Target, a DinB superfamily protein from Anoxybacillus: MGLERSLPLFLHISLHRMCDHYLPKLLAAIQCLDENEIWCCETEESHSIGGIILHICEHIHRNALQLSKPTVQFSNGIEEYFPNGHWTSGELCEYVQEIFNEWRAEVEKRLEWDQGVDMHRMYHVVEHTSYHLGQIIDRTKRLKRISFQFCQKGLNEKGLREMIEAKCTK
Starting binder, an 82-residue minibinder: DDDDFDLDDIDLDFIFDLFYDFSDFDSDSSSDDIADAFLNLFQQFIRKAQKAIDKSDDPERVKKLRRLIRRAKARMLVIQSR

Backbone model:
């Protein structure tokens, strides 16, 4: 049975997708935007890019806490949490980096200590980040009339797979 | 983290731990009082931390305090959005 090899592989896949593919893309998008573009709500029903980013960060932060304190409880309402703020692009980048690094550190501890995780929760946070990243990237490209060319810059599936497989030798 | 209980440094880890250990917000008026207490606590911390930044010549301490202010502001947004 490959369950024990499957857990470290799952953790490496999750870690490298989040920190080596999604995070660089997210930071690249934020760096293209000024404060007005980050916090603009086009209608009263739409979320700002900044609100979506803080929404992502809260999900990641909660998963990191759950890894270290599995019994922690959170109030309801995260699904509606898309706040408006007055953070500069730089402040937002620093916060995003901090949240991803805290999550990375907790995942690395689970790998080092050979500890299990709630795979359902971790899979959800990885999927959720990718979903909203797509929203952010598409909106940023339309606002700035730009192309990011992530694949040409090495953010591609071949590079990701090579990185993961190099780590999963135990 | 025990080292973060120095009263002169304002023990933010204790404040954040207290916030996260708080698991049963009522949806009634008593949960509003608790939320107001945490908002006041974080506002107080931000004011004190900013004063410490203004008086500090230590770049690493300034960097740490700015990071902690950012964390406090993020928690306030969560409370205010509930």
């Amino acid at each position: 049975m490959g369950l024990e090899r499957s857990l470290p592989l799952f953790l490496h896949i999750s870690l490298h997708r989040m920190c080596d593919h999604y995070l660089p893309k997210l930071l690249a998008a934020i760096q293209c935007l000024d404060e007005n573009e980050i916090w603009c709500c086009e209608t009263e029903e739409s979320h700002s890019i900044g609100g979506i980013i803080l929404h992502i960060c809260e999900h990641i932060h909660r998963n990191a806490l759950q890894l270290s304190k599995p019994t922690v409880q959170f109030s309801n309402g995260i699904e509606e949490y898309f706040p408006n703020g007055h953070w500069t692009s730089g402040e937002l980048c620093e916060y995003v980096q901090e949240i991803f690094n805290e999550w990375r550190a907790e995942v690395e501890k689970r790998l080092e200590w050979d500890q299990g995780v709630d795979m359902h929760r971790m899979y959800h946070v990885v999927e959720h980040t990718s979903y909203h990243l797509g929203q952010i990237i598409d909106r940023t490209k339309r606002l700035k009339r730009i192309s990011f060319q992530f694949c040409q810059k090495g953010l591609n599936e071949k590079g990701l797979r090579e990185m993961i497989e190099a780590k999963c030798t135990k | 983290d025990d080292d973060d209980f120095d009263l002169d440094d304002i023990d933010l880890d204790f404040i954040f731990d207290l916030f996260y250990d708080f698991s049963d917000f009522d949806s009634d008026s008593s949960s509003d009082d608790i939320a107001d207490a945490f908002l006041n606590l974080f506002q107080q911390f931000i004011r004190k931390a900013q004063k410490a930044i203004d008086k500090s010549d230590d770049p690493e301490r300034v960097k740490k305090l700015r990071r902690l202010i950012r964390r406090a502001k993020a928690r306030m947004l969560v409370i205010q959005s509930r």

Every structure described here, and every gain, loss or neutral effect, is a computational estimate rather than a laboratory measurement.

The first step made two mutations in the binder's second helix, I15A/S23E. With I15A/S23E, the predicted hold of the binder on the target was essentially unchanged, so the starting design remained the parent. Ile15 had no steady contact with the target, and neither did Ala15. Ser23 had none either, but Glu23 packed against the target's Phe74 while sitting close to its Glu58. Elsewhere, the binder's Arg75 lost a hydrogen bond to Tyr95. The new packing may have been offset by repulsion between the two negative charges at Glu23 and Glu58.

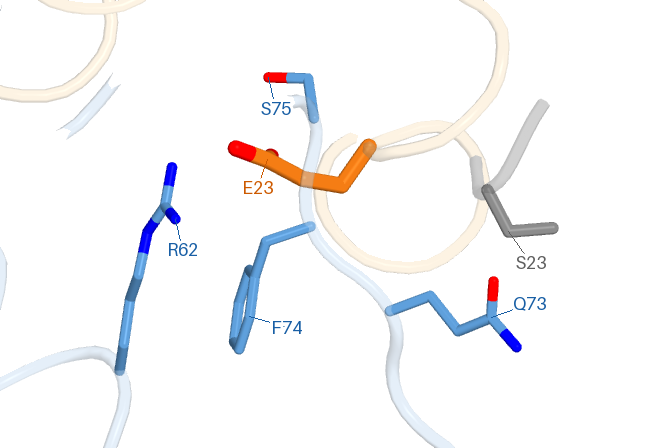
Close-up of S23E, with the old side chain in gray, the new one in orange and the target's Arg62, Gln73, Phe74 and Ser75 in blue, the old binder being laid onto the new pose. Each close-up shows one of several predicted models, with close polar atoms joined by dashes; the discussion ignores those that don't recur across predictions.

The next step enlarged a side chain in the fourth helix, V78F. If V78F were made, binding of this binder to the target would probably be untouched, and the parent stayed as it was. Val78 packed on the target's Tyr81. Phe78 kept that contact and added Glu58, while Arg75 again lost its hydrogen bond to Tyr95. An aromatic ring evidently fits here, but part of its added surface met a charged residue, which may be why the extra contact brought no predicted benefit.

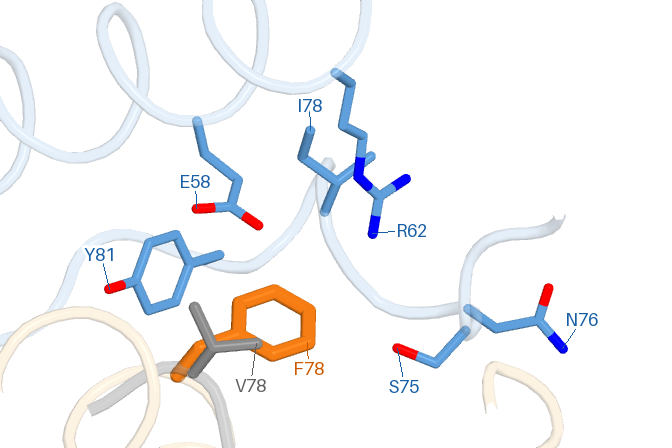
Close-up of V78F, with the target's Glu58, Arg62, Ser75, Asn76, Ile78 and Tyr81 drawn.

F45R/L77D followed, one mutation in the third helix and one in the fourth. In the F45R/L77D variant, the interaction with the target was predicted to be greatly weakened, and the parent was kept. Phe45 had no steady contact with the target, whereas Leu77 packed on Pro83 and Trp87. The variant could not be placed reliably on the target, so its new contacts are unknown. Exchanging an apolar side chain for a charged one beside proline and tryptophan is a plausible cause, but F45R was made at the same time and its share cannot be separated.

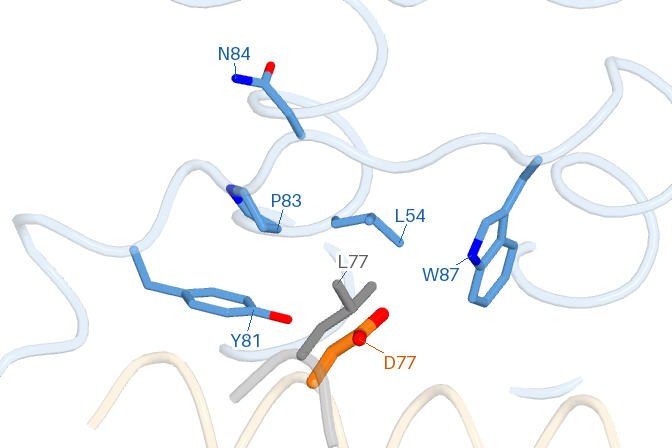
Close-up of L77D, with the variant laid onto the earlier design's pose and the target's Leu54, Tyr81, Pro83, Asn84 and Trp87 drawn.

The fourth step paired D24A in helix 2 with R67K in helix 4. With D24A/R67K, the binder appears, by prediction, to bind the target more tightly, and both mutations were carried into a new parent. Residue 24 made only slight contact with the target's Gln73, as aspartate and as alanine alike. Arg67 had packed on Glu98; Lys67 did the same and also formed a salt bridge with it. Nearby, Asp21 took over from Asp17 as the salt-bridge partner of the target's Lys69, and Arg71 lost its packing on Glu98. The added charge pairing at Lys67 may have helped, though the two mutations were not tested apart.

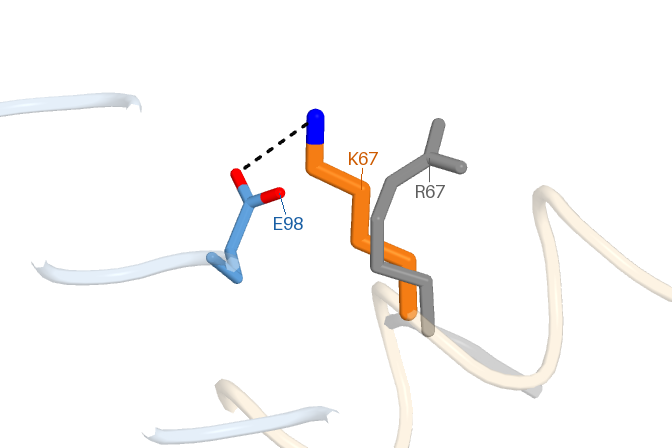
Close-up of R67K, with the target's Glu98 drawn.

A single mutation came next, R71W, in helix 4. Modeling suggested that, upon R71W, the binder gained affinity for the target, and Trp71 joined the parent. In that parent, Arg71 had no steady contact. Trp71 packed on His61, Tyr95, Glu98 and Ile99 and formed a hydrogen bond to Glu98. Its neighbors adjusted: Tyr20 exchanged a side-chain hydrogen bond to His61 for one from its backbone and packed on Glu102, while Arg70 shifted its packing from Tyr95 to Glu91. A large aromatic side chain that can also hydrogen-bond probably suits this mixed surface better than an arginine that touched little. Because R71W was made alone, the predicted gain belongs to it.

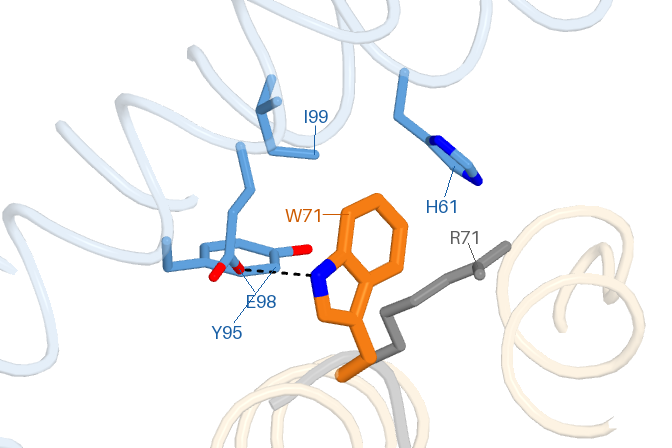
Close-up of R71W, with the target's His61, Tyr95, Glu98 and Ile99 drawn.

The following step was S27A, in a binder loop. With S27A, the predicted hold of the binder on the target was about the same, and Ser27 was retained in the parent. Serine and alanine alike only grazed the target's Ser75, and Arg70 regained packing on Tyr95. Removing one small hydroxyl probably mattered little where the side chain had so little contact.

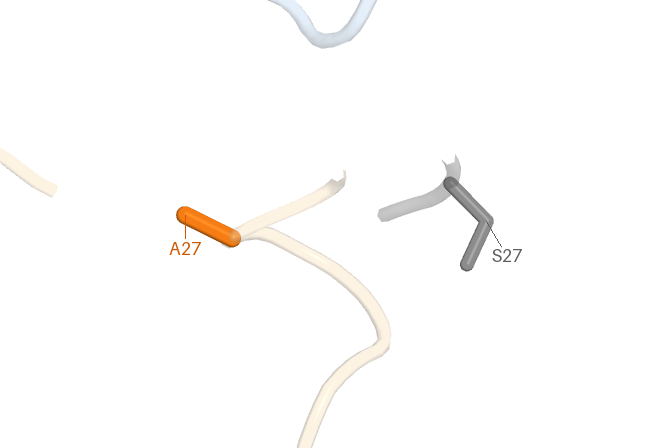
Close-up of S27A, with the old binder laid onto the new pose and no target residue close enough to be drawn.

F25Y/R70K changed one residue in helix 2 and one in helix 4. If F25Y/R70K were made, binding of this binder to the target would probably be severely compromised, so the parent did not change. Phe25 made only minor contact with Ser75. Arg70 did much more, packing on Glu91 and Glu94 and forming a salt bridge with Glu98. No trustworthy placement of the variant emerged. Lysine keeps the positive charge but lacks arginine's broad, flat end group, which may matter among three glutamates; F25Y could also have contributed.

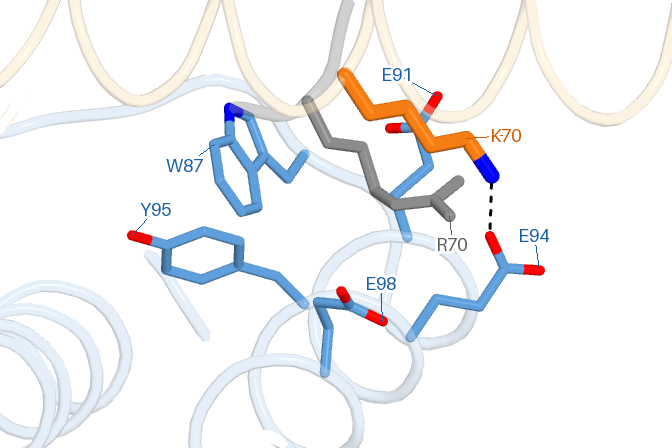
Close-up of R70K, with the target's Trp87, Glu91, Glu94, Tyr95 and Glu98 drawn.

Position 70 was changed again in K67R/R70E. In the K67R/R70E variant, the interaction with the target was predicted to be drastically weakened, and the parent stood. Lys67 had packed on Glu98, and Arg70 had the contacts just described. The model again gave no dependable pose. R70E puts a negative charge where the target presents Glu91, Glu94 and Glu98, so repulsion is a likely reason, although K67R was present too.

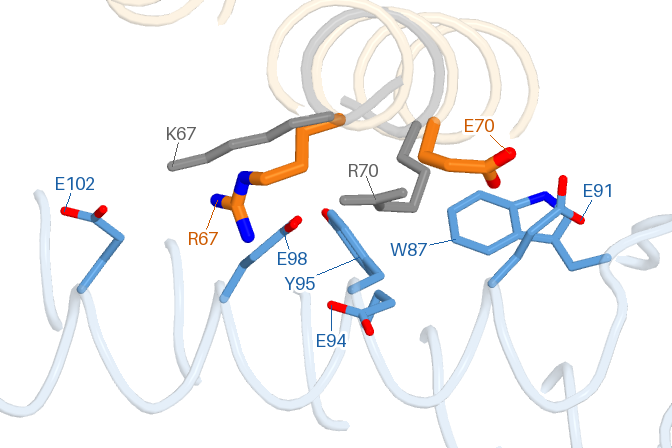
Close-up of K67R and R70E, with the variant laid onto the earlier design's pose and the target's Trp87, Glu91, Glu94, Tyr95, Glu98 and Glu102 drawn.

K67R then appeared with a different partner, V78A. With K67R/V78A, the binder appears, by prediction, to bind the target less tightly, and the parent was kept. Arg67 still packed on Glu98 and gained salt bridges with Glu98 and Glu102. Ala78 kept Tyr81 but lost Glu58. Phe25 gained a backbone hydrogen bond to Ser75 and packing on Gly77 and Ile78, while Asp21 lost its salt bridge with Lys69, Arg70 its packing on Glu91 and Trp71 its packing on His61. The smaller side chain at 78 may have cost useful contact, but the pair does not show which mutation did the harm.

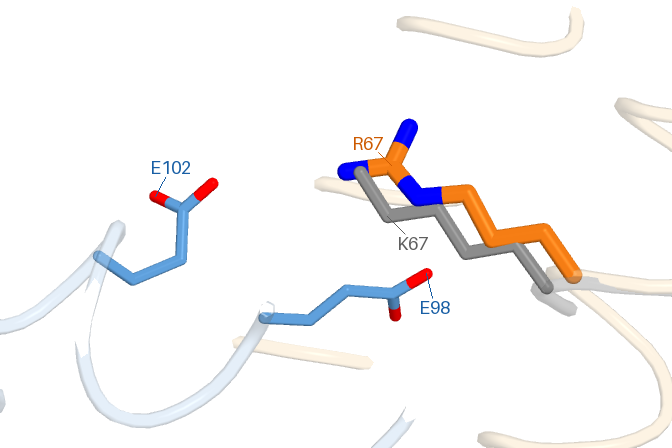
Close-up of K67R, with the target's Glu98 and Glu102 drawn.

R75Q/S81D altered two more positions in helix 4. Modeling suggested that, upon R75Q/S81D, the binder lost much of its affinity for the target, leaving the parent in place. Arg75 had formed a salt bridge with Glu58 and a hydrogen bond to Tyr95, and the binder's Ser81 had packed on the target's Tyr81. The variant's pose was too uncertain to read. Glutamine is neutral and cannot replace the salt bridge, which may explain part of the loss; S81D also added a negative charge.

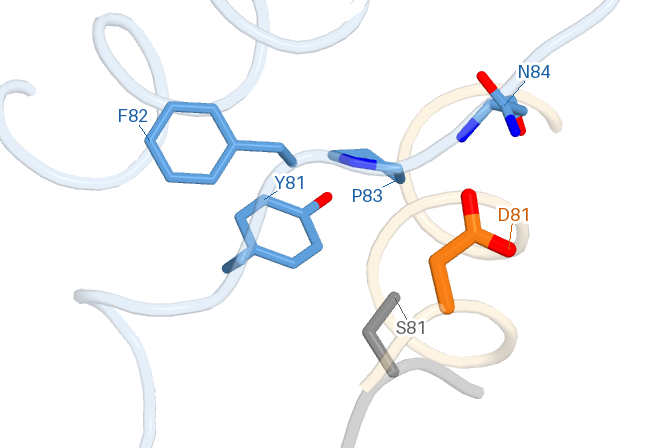
Close-up of S81D, with the variant laid onto the earlier design's pose and the target's Tyr81, Phe82, Pro83 and Asn84 drawn.

The next pair was D28G, in a loop, and I46V, in helix 3. With D28G/I46V, the predicted hold of the binder on the target tightened, and both mutations entered the parent. The contacts do not explain this. Asp28 had made side-chain hydrogen bonds to Asn76, to both its side chain and its backbone, whereas Gly28 barely reached Ser75. Residue 46 had no steady contact before or after.

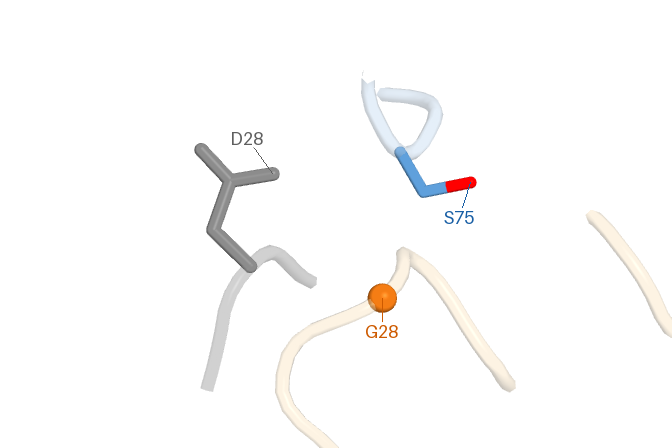
Close-up of D28G, with the old binder laid onto the new pose and the target's Ser75 drawn.

S23D/L77V returned to two earlier positions. If S23D/L77V were made, binding of this binder to the target would probably be badly compromised, and the parent was unchanged. Ser23 had packed on Phe74, and Leu77 on Tyr81 and Pro83. No reliable pose was found. Valine is apolar but smaller than leucine and may fill this spot poorly, while S23D brought in a charge; the two effects remain entangled.

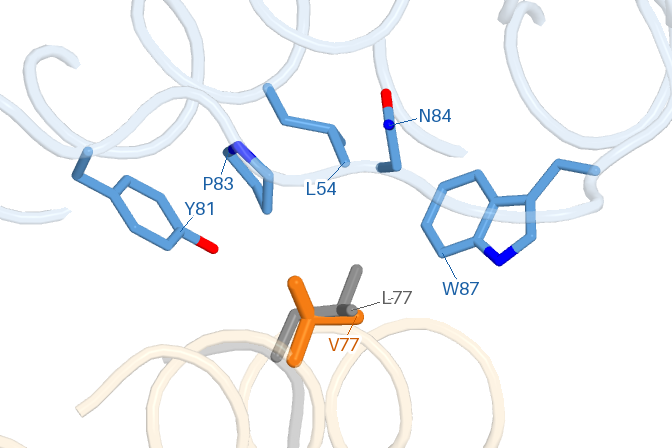
Close-up of L77V, with the target's Leu54, Tyr81, Pro83, Asn84 and Trp87 drawn.

In F14E/V78F, a helix 2 mutation accompanied a second test of phenylalanine at 78. In the F14E/V78F variant, the interaction with the target was predicted to be preserved, so neither mutation was adopted. Residue 14 had no steady contact in either form. Val78 and Phe78 both packed on Glu58 and Tyr81, which fits the neutral result. Trp71 gained packing on Glu102, and Leu77 lost Tyr81.

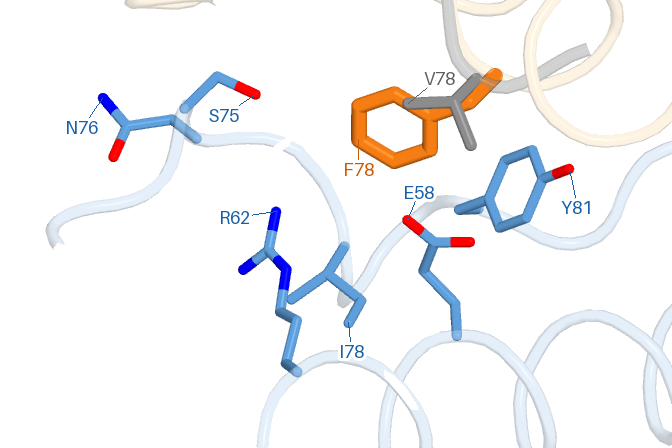
Close-up of V78F in the later parent, with the target's Glu58, Arg62, Ser75, Asn76, Ile78 and Tyr81 drawn.

K73R was made alone in helix 4. With K73R, the binder appears, by prediction, to bind the target just as tightly, and Lys73 stayed in the parent. Lys73 only brushed Trp87; Arg73 packed on it and formed a salt bridge with Glu91. Why these added contacts brought no predicted gain is not evident from the structure.

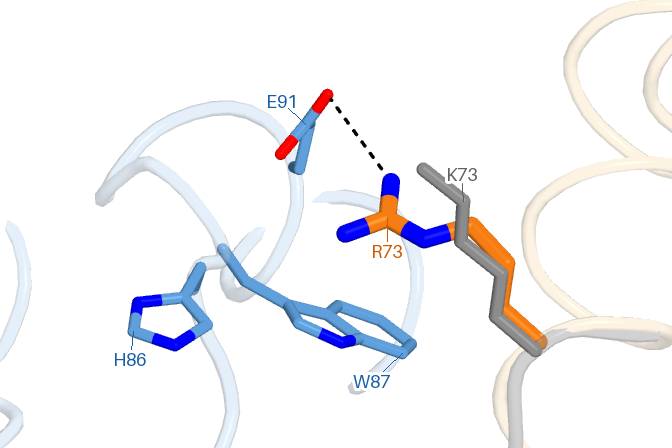
Close-up of K73R, with the target's His86, Trp87 and Glu91 drawn.

L18K/S81A combined a helix 2 mutation with one near the end of helix 4. Modeling suggested that, upon L18K/S81A, the binder lost a great deal of affinity for the target, and the parent was retained. Residue 18 had no steady contact in either form, and Ala81 packed on the target's Tyr81 just as Ser81 had. The losses lay elsewhere: Phe16 and Tyr20 no longer packed on Glu102, and Tyr20 replaced its backbone hydrogen bond to His61 with a side-chain one. Ala24 gained packing on Gln73. A charge introduced at 18 may have disturbed helix 2, but this remains a guess.

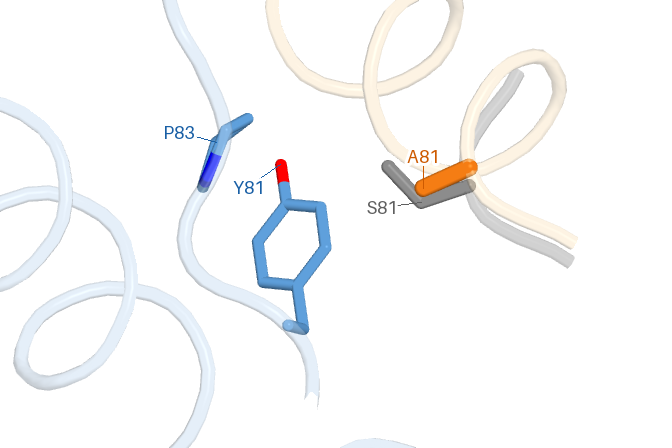
Close-up of S81A, with the target's Tyr81 and Pro83 drawn.

The best design overall was therefore the parent carrying D24A, R67K, R71W, D28G and I46V, predicted to bind far more tightly than the starting design: DDDDFDLDDIDLDFIFDLFYDFSAFDSGSSSDDIADAFLNLFQQFVRKAQKAIDKSDDPERVKKLRKLIRWAKARMLVIQSR

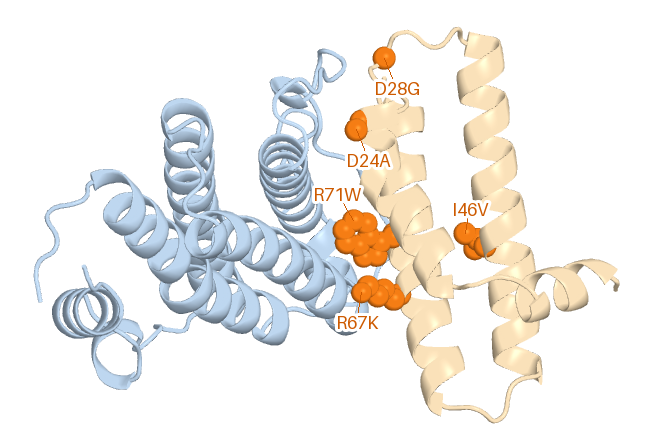
The whole final complex, with the target in pale blue, the binder in pale orange and the side chains that differ from the start shown as orange spheres.

For this target, the predictions favor a binder whose fourth helix carries most of the interface. The clearest lesson is at 71, where a large aromatic residue, tryptophan, reaches His61, Tyr95, Glu98 and Ile99. Around it, the target's glutamates call for positive charge: arginine at 70, facing Glu91, Glu94 and Glu98, and arginine at 75, facing Glu58. Replacements at both sites fared much worse, though always alongside another mutation. Lysine at 67 was favored over arginine, again only in pairs. At 77, leucine suits the apolar patch of Tyr81, Pro83 and Trp87; aspartate and valine both appeared in failing pairs. Position 78 accepts valine or phenylalanine equally, while alanine is doubtful. Helix 2 adds Tyr20, against His61, Leu65 and Glu102, and Asp21, paired with Lys69.

What to avoid, as far as these predictions go, is negative charge facing the glutamates and charged or undersized side chains in the apolar patch. Nor should contacts simply be counted: K73R added some without a predicted gain, and D28G/I46V gave some up yet was predicted to improve binding.